# Nanobody variants against the ferredoxin subunit of phenylpropionate dioxygenase

The target is the ferredoxin subunit of phenylpropionate dioxygenase: MSEQWVCAGHAGALSEDTPIEFKRTDGVEIGIYRVGDEVYALENVCPHAYALLTQGFVDEGTVECPLHEAVFDIRTGECLKGPGGRALKQYAVRLAGEEIQIKVE

Starting nanobody binder, numbered sequentially along the chain: EVQLVESGGGLVQAGGSLRLSCAASGFAVSKSYIGWYRQAPGKQRVVVASINRNGRPVYPDSVKGRFTISRDNAKNTVYLQMNSLKPEDTAVYYCAKRVRYGDEIYQHWGQGTQVTVSS

All structures and binding effects described here are computed, not measured.

## Round 1: N54R

The binder's Asn54, in CDR2, rests against target Thr18. The N54R substitution is predicted to be detrimental, and the starting design remains the running best. No reliable pose emerges, but arginine may be too long to fit beside this target loop.

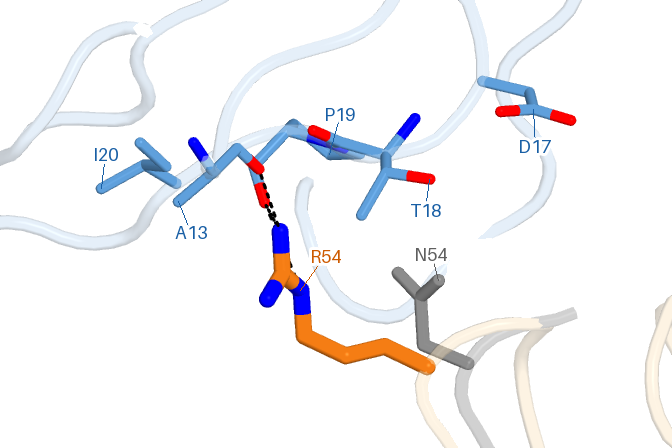
N54R near target Asp17, Thr18 and Pro19, with the old side chain gray, the new one orange and target residues blue. Throughout, dashed lines are the polar contacts of just the one model drawn; the text counts only contacts that most of the models share.

## Round 2: R56N and V58H

In CDR2, Arg56 forms a salt bridge with target Glu21, while binder Val58 nestles against target Gln55, Pro66 and Leu67. The double variant shows greatly reduced predicted binding and is dropped. Its placement is uncertain. Histidine may suit the largely nonpolar patch poorly, though either substitution could be responsible.

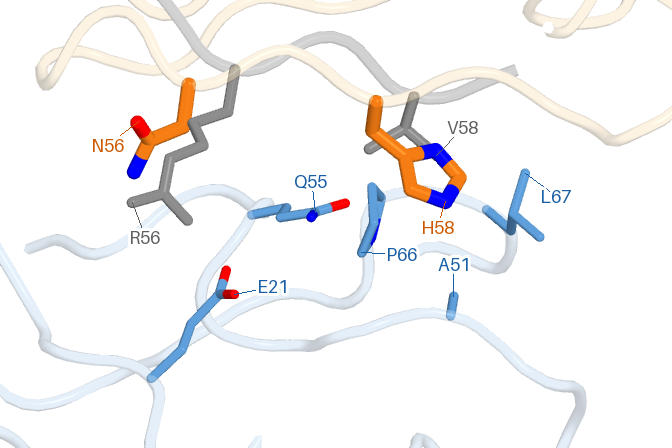
R56N and V58H with target Glu21, Gln55, Pro66 and Leu67.

## Round 3: Y33L

Tyr33 of CDR1 lies against target Gly56 and Phe57. With Y33L, the binder is expected to bind less avidly, so tyrosine stays. The new contacts are unresolved, but a flat ring plausibly covers the glycine and its aromatic neighbour better than branched leucine.

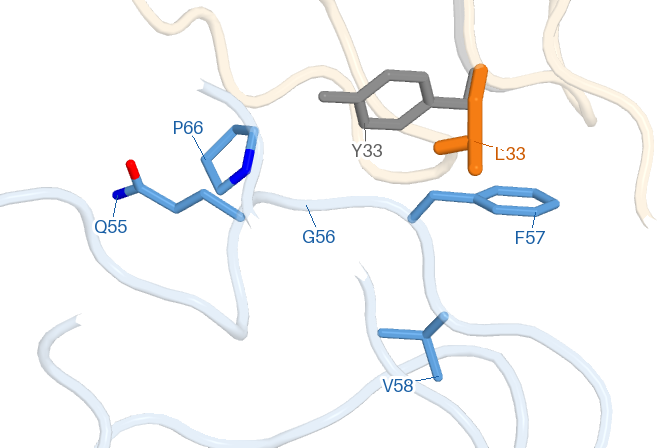
Y33L, overlaid on the earlier pose, near target Gly56 and Phe57.

## Round 4: N52Q and Y59F

In CDR2, Asn52 hydrogen-bonds to the backbone of the target's helical Thr54 and Gln55, while Tyr59 only grazes target Leu67. The binder bearing both substitutions is predicted to stick far worse than the running best. No dependable pose results. Glutamine's extra length may misplace the amide, although its effect is not isolated.

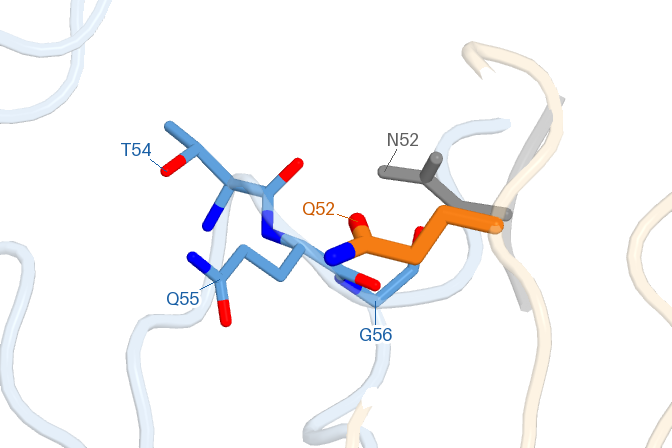
N52Q, overlaid on the earlier pose, beside target Thr54, Gln55 and Gly56.

## Round 5: R56V

Valine replaces binder Arg56, the partner of target Glu21. The computed effect is strongly beneficial, and this variant becomes the running best.

Val56 gives up the salt bridge and sits against target Gln55. Elsewhere, binder Arg100 gains packing with target Asp59, and binder Asn52 loses its bond to target Thr54. An exposed salt bridge often yields little once desolvation and side-chain ordering are paid for, so compact packing may be worth more here.

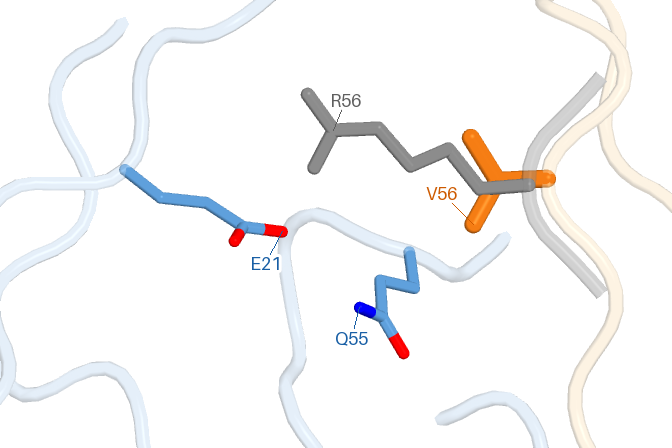
R56V with target Glu21 and Gln55.

## Round 6: V56I

Isoleucine adds one carbon to binder Val56, which touches target Gln55. The variant shows essentially unchanged predicted binding, and valine is retained. Ile56 meets the same residue, suggesting that either β-branched side chain supplies the useful contact.

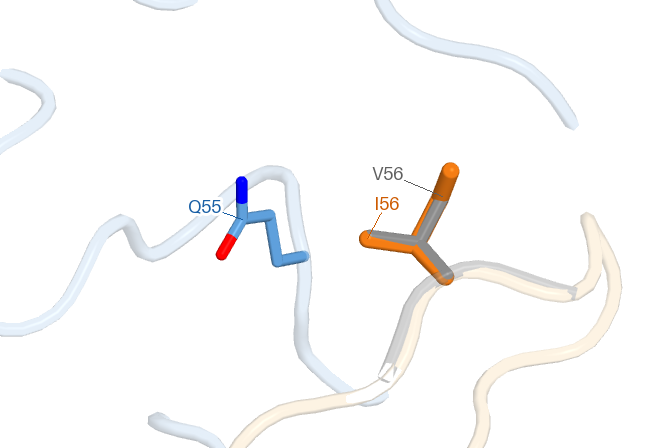
V56I beside target Gln55.

## Round 7: Y33L and V56P

Binder Tyr33 covers target Gly56 and Phe57, and binder Val56 meets target Gln55. With leucine and proline in their places, the binder is expected to bind far less avidly. The complex cannot be modelled reliably. Y33L is already unfavorable alone in round 3, and proline may additionally strain CDR2.

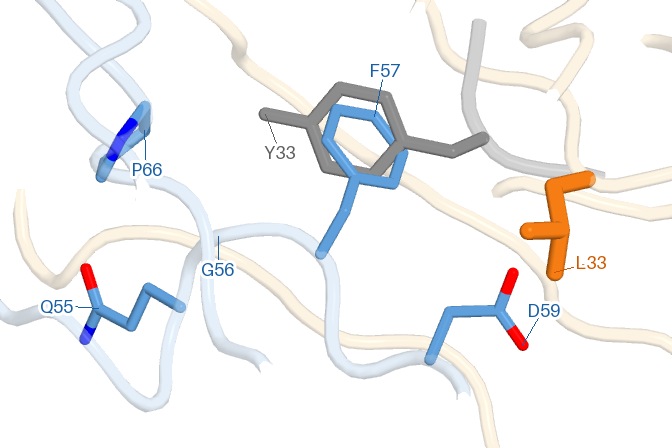
Y33L near target Gln55, Gly56 and Phe57.

## Round 8: Y59W and R100Y

Binder Tyr59 brushes target Leu67. Arg100, in CDR3, pairs with target Asp59, hydrogen-bonds to its backbone and to Thr62, and leans on Glu60. The doubly substituted binder is predicted to stick far worse than the running best. Its pose is uncertain. Removing a positive charge from this acidic loop is a plausible cause, though tryptophan's bulk may contribute.

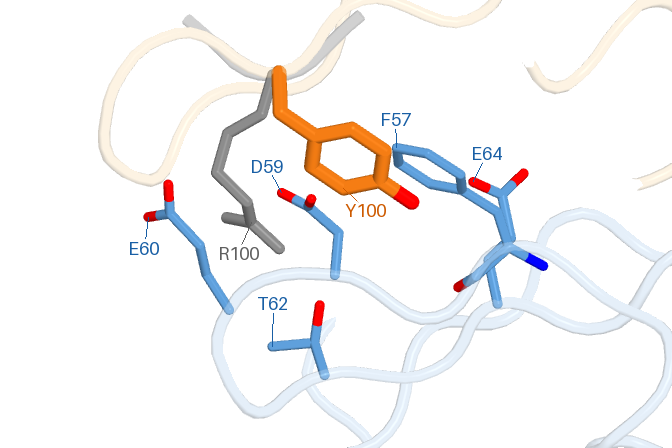
R100Y, overlaid on the earlier pose, near target Asp59, Glu60 and Thr62.

## Round 9: V56K and I105H

Binder Val56 contacts target Gln55, and Ile105 of CDR3 contacts target Phe57. The substitutions are predicted to be strongly detrimental and are discarded.

Lys56 still touches Gln55, while His105 reaches target Phe57, Glu64 and Val71 and hydrogen-bonds to Glu64. Binder Arg53 loses its salt bridge to target Asp59. That loss, or the cost of partly burying polar groups, may outweigh the added contacts.

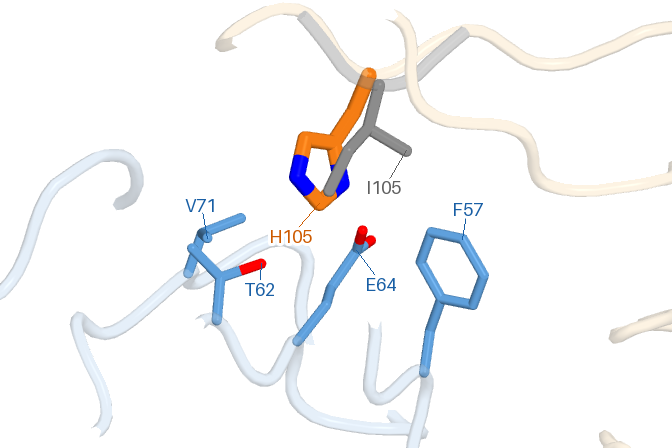
I105H with target Phe57, Glu64 and Val71.

## Round 10: R100H

Histidine replaces binder Arg100, which engages target Asp59, Glu60 and Thr62. The variant shows reduced predicted binding, so arginine stays. His100 touches target Phe57, Asp59 and Glu60 and hydrogen-bonds to Asp59, but the salt bridge and the Thr62 bond disappear. A shorter, mostly neutral side chain probably complements this loop less well.

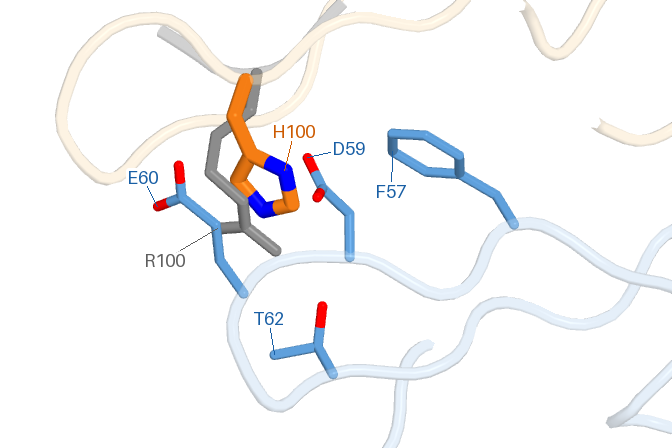
R100H with target Phe57, Asp59, Glu60 and Thr62.

## Round 11: R53L and R98Y

Arg53 of CDR2 forms salt bridges with target Asp17 and Asp59. Arg98 of CDR3 pairs with target Glu64 and lies against Phe57. With both replaced, the binder is expected to bind far less avidly. No trustworthy pose is available, but losing two cations that face carboxylates is a likely reason.

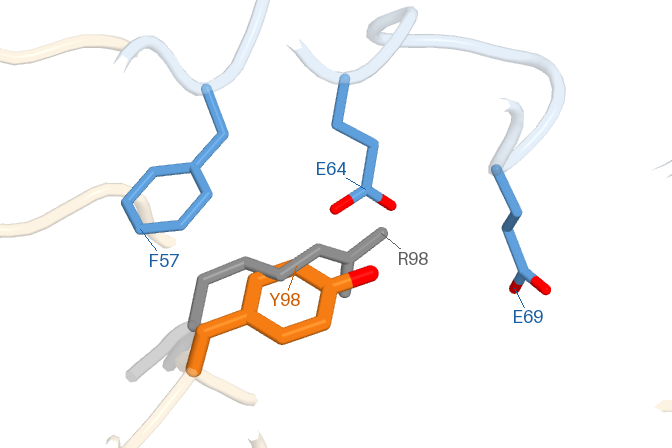
R98Y, overlaid on the earlier pose, near target Phe57, Glu64 and Glu69.

## Round 12: Y33F and R98F

Binder Tyr33 and Arg98 both touch target Phe57, and the arginine also pairs with Glu64. The binder bearing phenylalanine at both sites is predicted to stick far worse than the running best. Its contacts are unresolved. The missing charge may matter more than the missing hydroxyl, but this round cannot separate them.

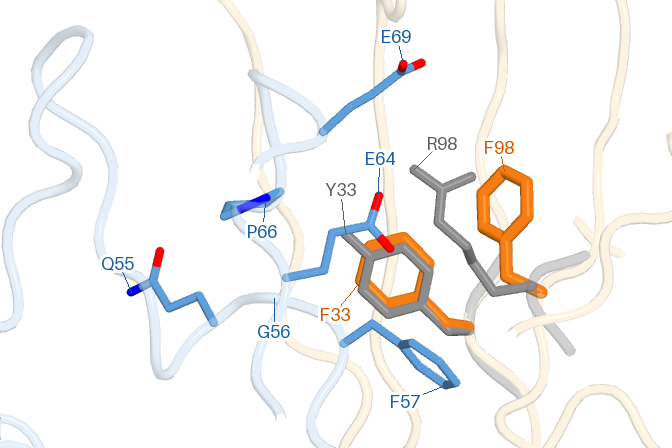
Y33F and R98F, overlaid on the earlier pose, near target Gly56, Phe57 and Glu64.

## Round 13: N52S and R100Y

Binder Asn52 bonds to the backbone of target Gln55, and binder Arg100 holds target Asp59 and Thr62. The computed effect of the pair is strongly detrimental, with no settled pose. Serine may fall short of the backbone, and tyrosine cannot replace the salt bridge.

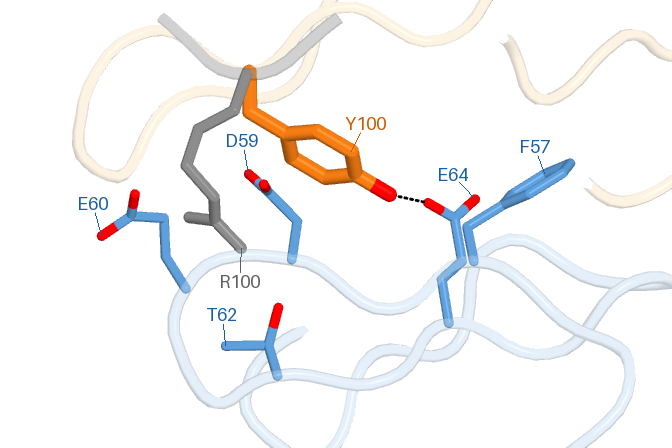
R100Y near target Asp59, Glu60 and Thr62.

## Round 14: R100D and I105S

Binder Arg100 faces target Asp59 and Glu60, while binder Ile105 abuts target Phe57. The double variant shows sharply reduced predicted binding and cannot be placed reliably. Aspartate probably repels the acidic loop, and serine offers the ring little nonpolar surface.

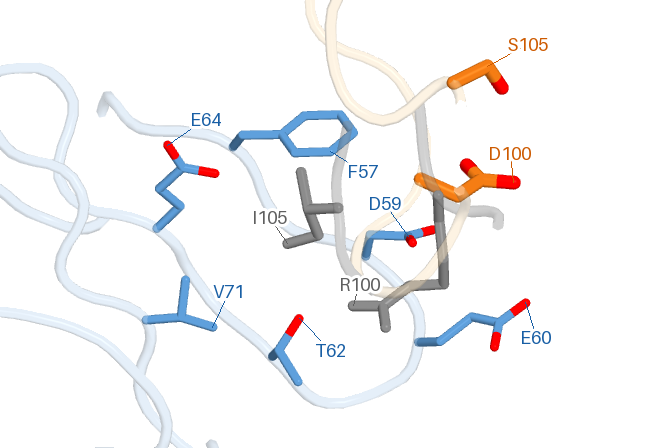
R100D and I105S with target Phe57, Asp59, Glu60 and Val71.

## Round 15: R53K and Q107N

Binder Arg53 bridges target Asp17 and Asp59, whereas Gln107 of CDR3 makes no lasting target contact. With R53K and Q107N, the binder is expected to bind more avidly, and it becomes the running best.

Lys53 keeps both salt bridges, adding contact with target Phe57 and a hydrogen bond to the backbone of target Val58. The backbone of binder Asp103 gains a hydrogen bond to target Lys81, while binder Arg98 loses packing with target Glu64 but keeps their salt bridge. Asn107 also lacks a steady contact, so lysine's fit is the likelier explanation, although neither substitution is tested alone.

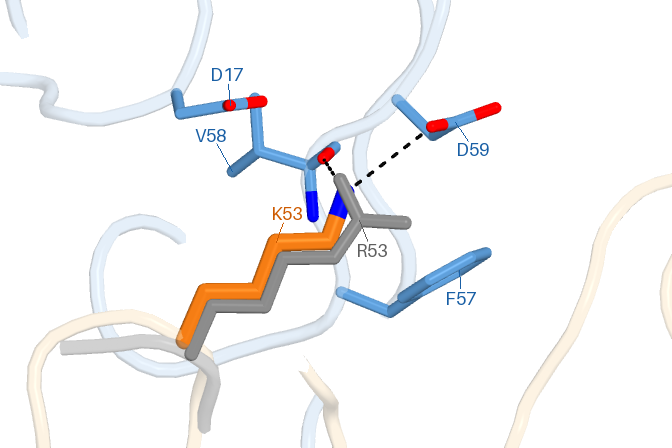
R53K with target Asp17, Phe57, Val58 and Asp59.

## Round 16: R100K

Lysine replaces binder Arg100 opposite target Asp59, Glu60 and Thr62. The resulting binder is predicted to stick about as well as the running best, which keeps arginine. Lys100 touches target Phe57 and Asp59 and hydrogen-bonds to Thr62 and the backbone of Asp59 and Glu60. The salt bridge is absent, suggesting that a long, cationic hydrogen-bond donor suffices without that exact pairing.

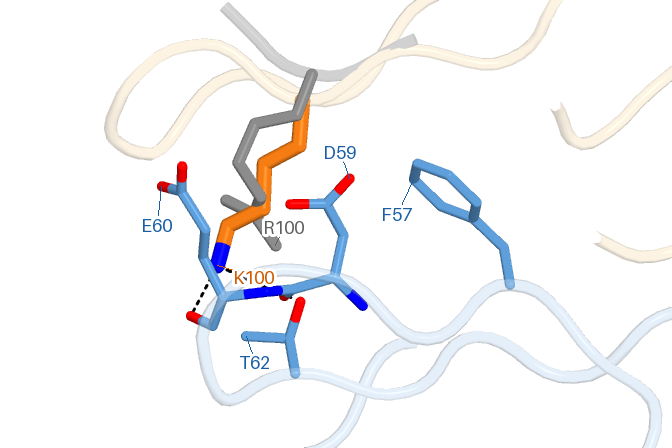
R100K with target Phe57, Asp59, Glu60 and Thr62.

## Round 17: Y33F and N52L

Binder Tyr33 rests on target Gly56 and Phe57, and binder Asn52 bonds to the adjacent Gln55 backbone. Together the substitutions are predicted to be strongly detrimental. No credible pose emerges. Both remove polar groups, but only the asparagine has a modelled hydrogen bond to the target to lose.

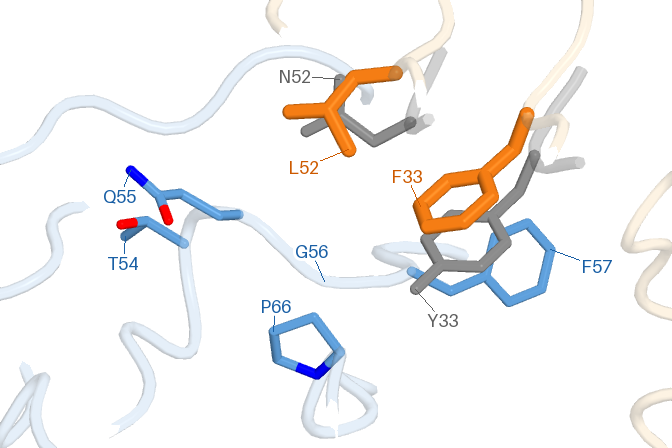
Y33F and N52L near target Gln55, Gly56 and Phe57.

## Round 18: N52L

Here only binder Asn52, the partner of target Gln55, changes. The variant shows greatly reduced predicted binding, so N52L could by itself account for round 17. The pose is uncertain, but leucine is similar in size to asparagine, which points to the lost amide hydrogen bond.

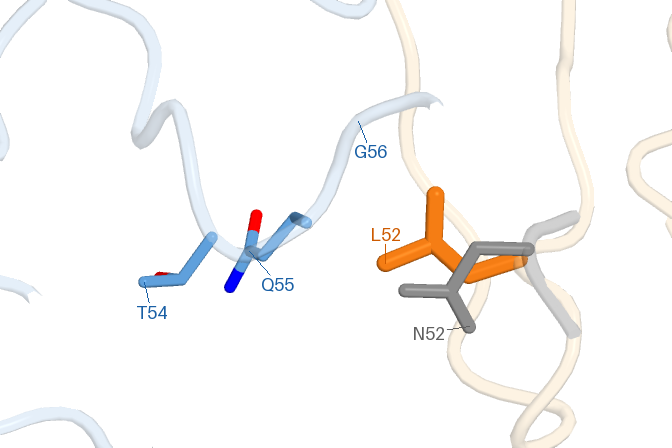
N52L, overlaid on the earlier pose, beside target Thr54, Gln55 and Gly56.

## Round 19: Y33V and D103R

Binder Tyr33 spans target Gly56 and Phe57, and Asp103 of CDR3 bonds through its backbone to target Lys81. With both substitutions, the binder is expected to bind far less avidly.

Val33 reaches only Phe57, and Arg103 merely skims target Leu80. Binder Asn52 gains a bond to the target Gly56 backbone, but Lys53 loses its links to target Asp17 and Val58, and Asn54 no longer packs against target Thr18. These changes suggest that the disturbance spreads to CDR2.

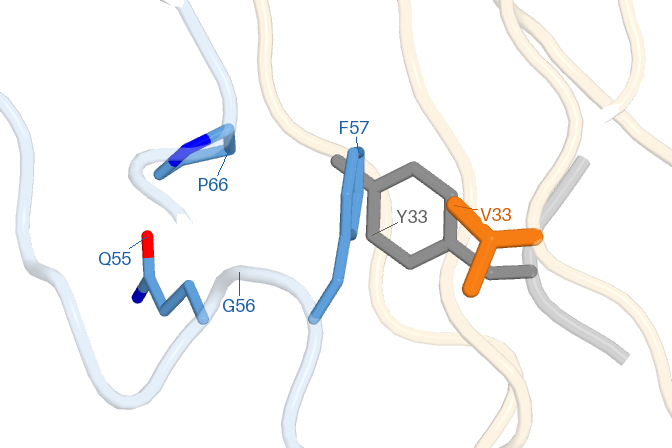
Y33V near target Gly56 and Phe57.

## Final design and target preferences

The best design comes from round 15. It carries R53K, R56V and Q107N and is predicted to bind far better than the start.

Final sequence: EVQLVESGGGLVQAGGSLRLSCAASGFAVSKSYIGWYRQAPGKQRVVVASINKNGVPVYPDSVKGRFTISRDNAKNTVYLQMNSLKPEDTAVYYCAKRVRYGDEIYNHWGQGTQVTVSS

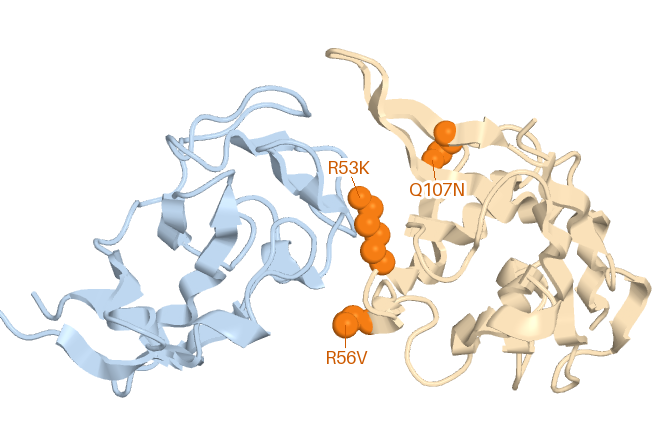
The final complex, with the target pale blue, the binder pale orange and side chains that differ from the start as orange spheres.

The predictions favor long cationic side chains facing the target's carboxylates: lysine at binder position 53 for Asp17 and Asp59, arginine at 98 for Glu64, and arginine or lysine at 100 for the Asp59–Glu60 loop. They also favor packing around target Phe57 by binder Tyr33 and Ile105. At target Gln55, they prefer asparagine at binder position 52 to bond the backbone, valine or isoleucine at 56, and valine at 58, which extends the packing to target Pro66 and Leu67. The evidence for positions 53, 58, 98 and 105 comes only from paired substitutions.

The predictions argue against neutral or acidic replacements for those cations, leucine at 52, an aliphatic residue at 33, and arginine at 54 or 56. Positive charge appears to help only at particular sites, and an extra salt bridge or contact does not by itself improve predicted binding.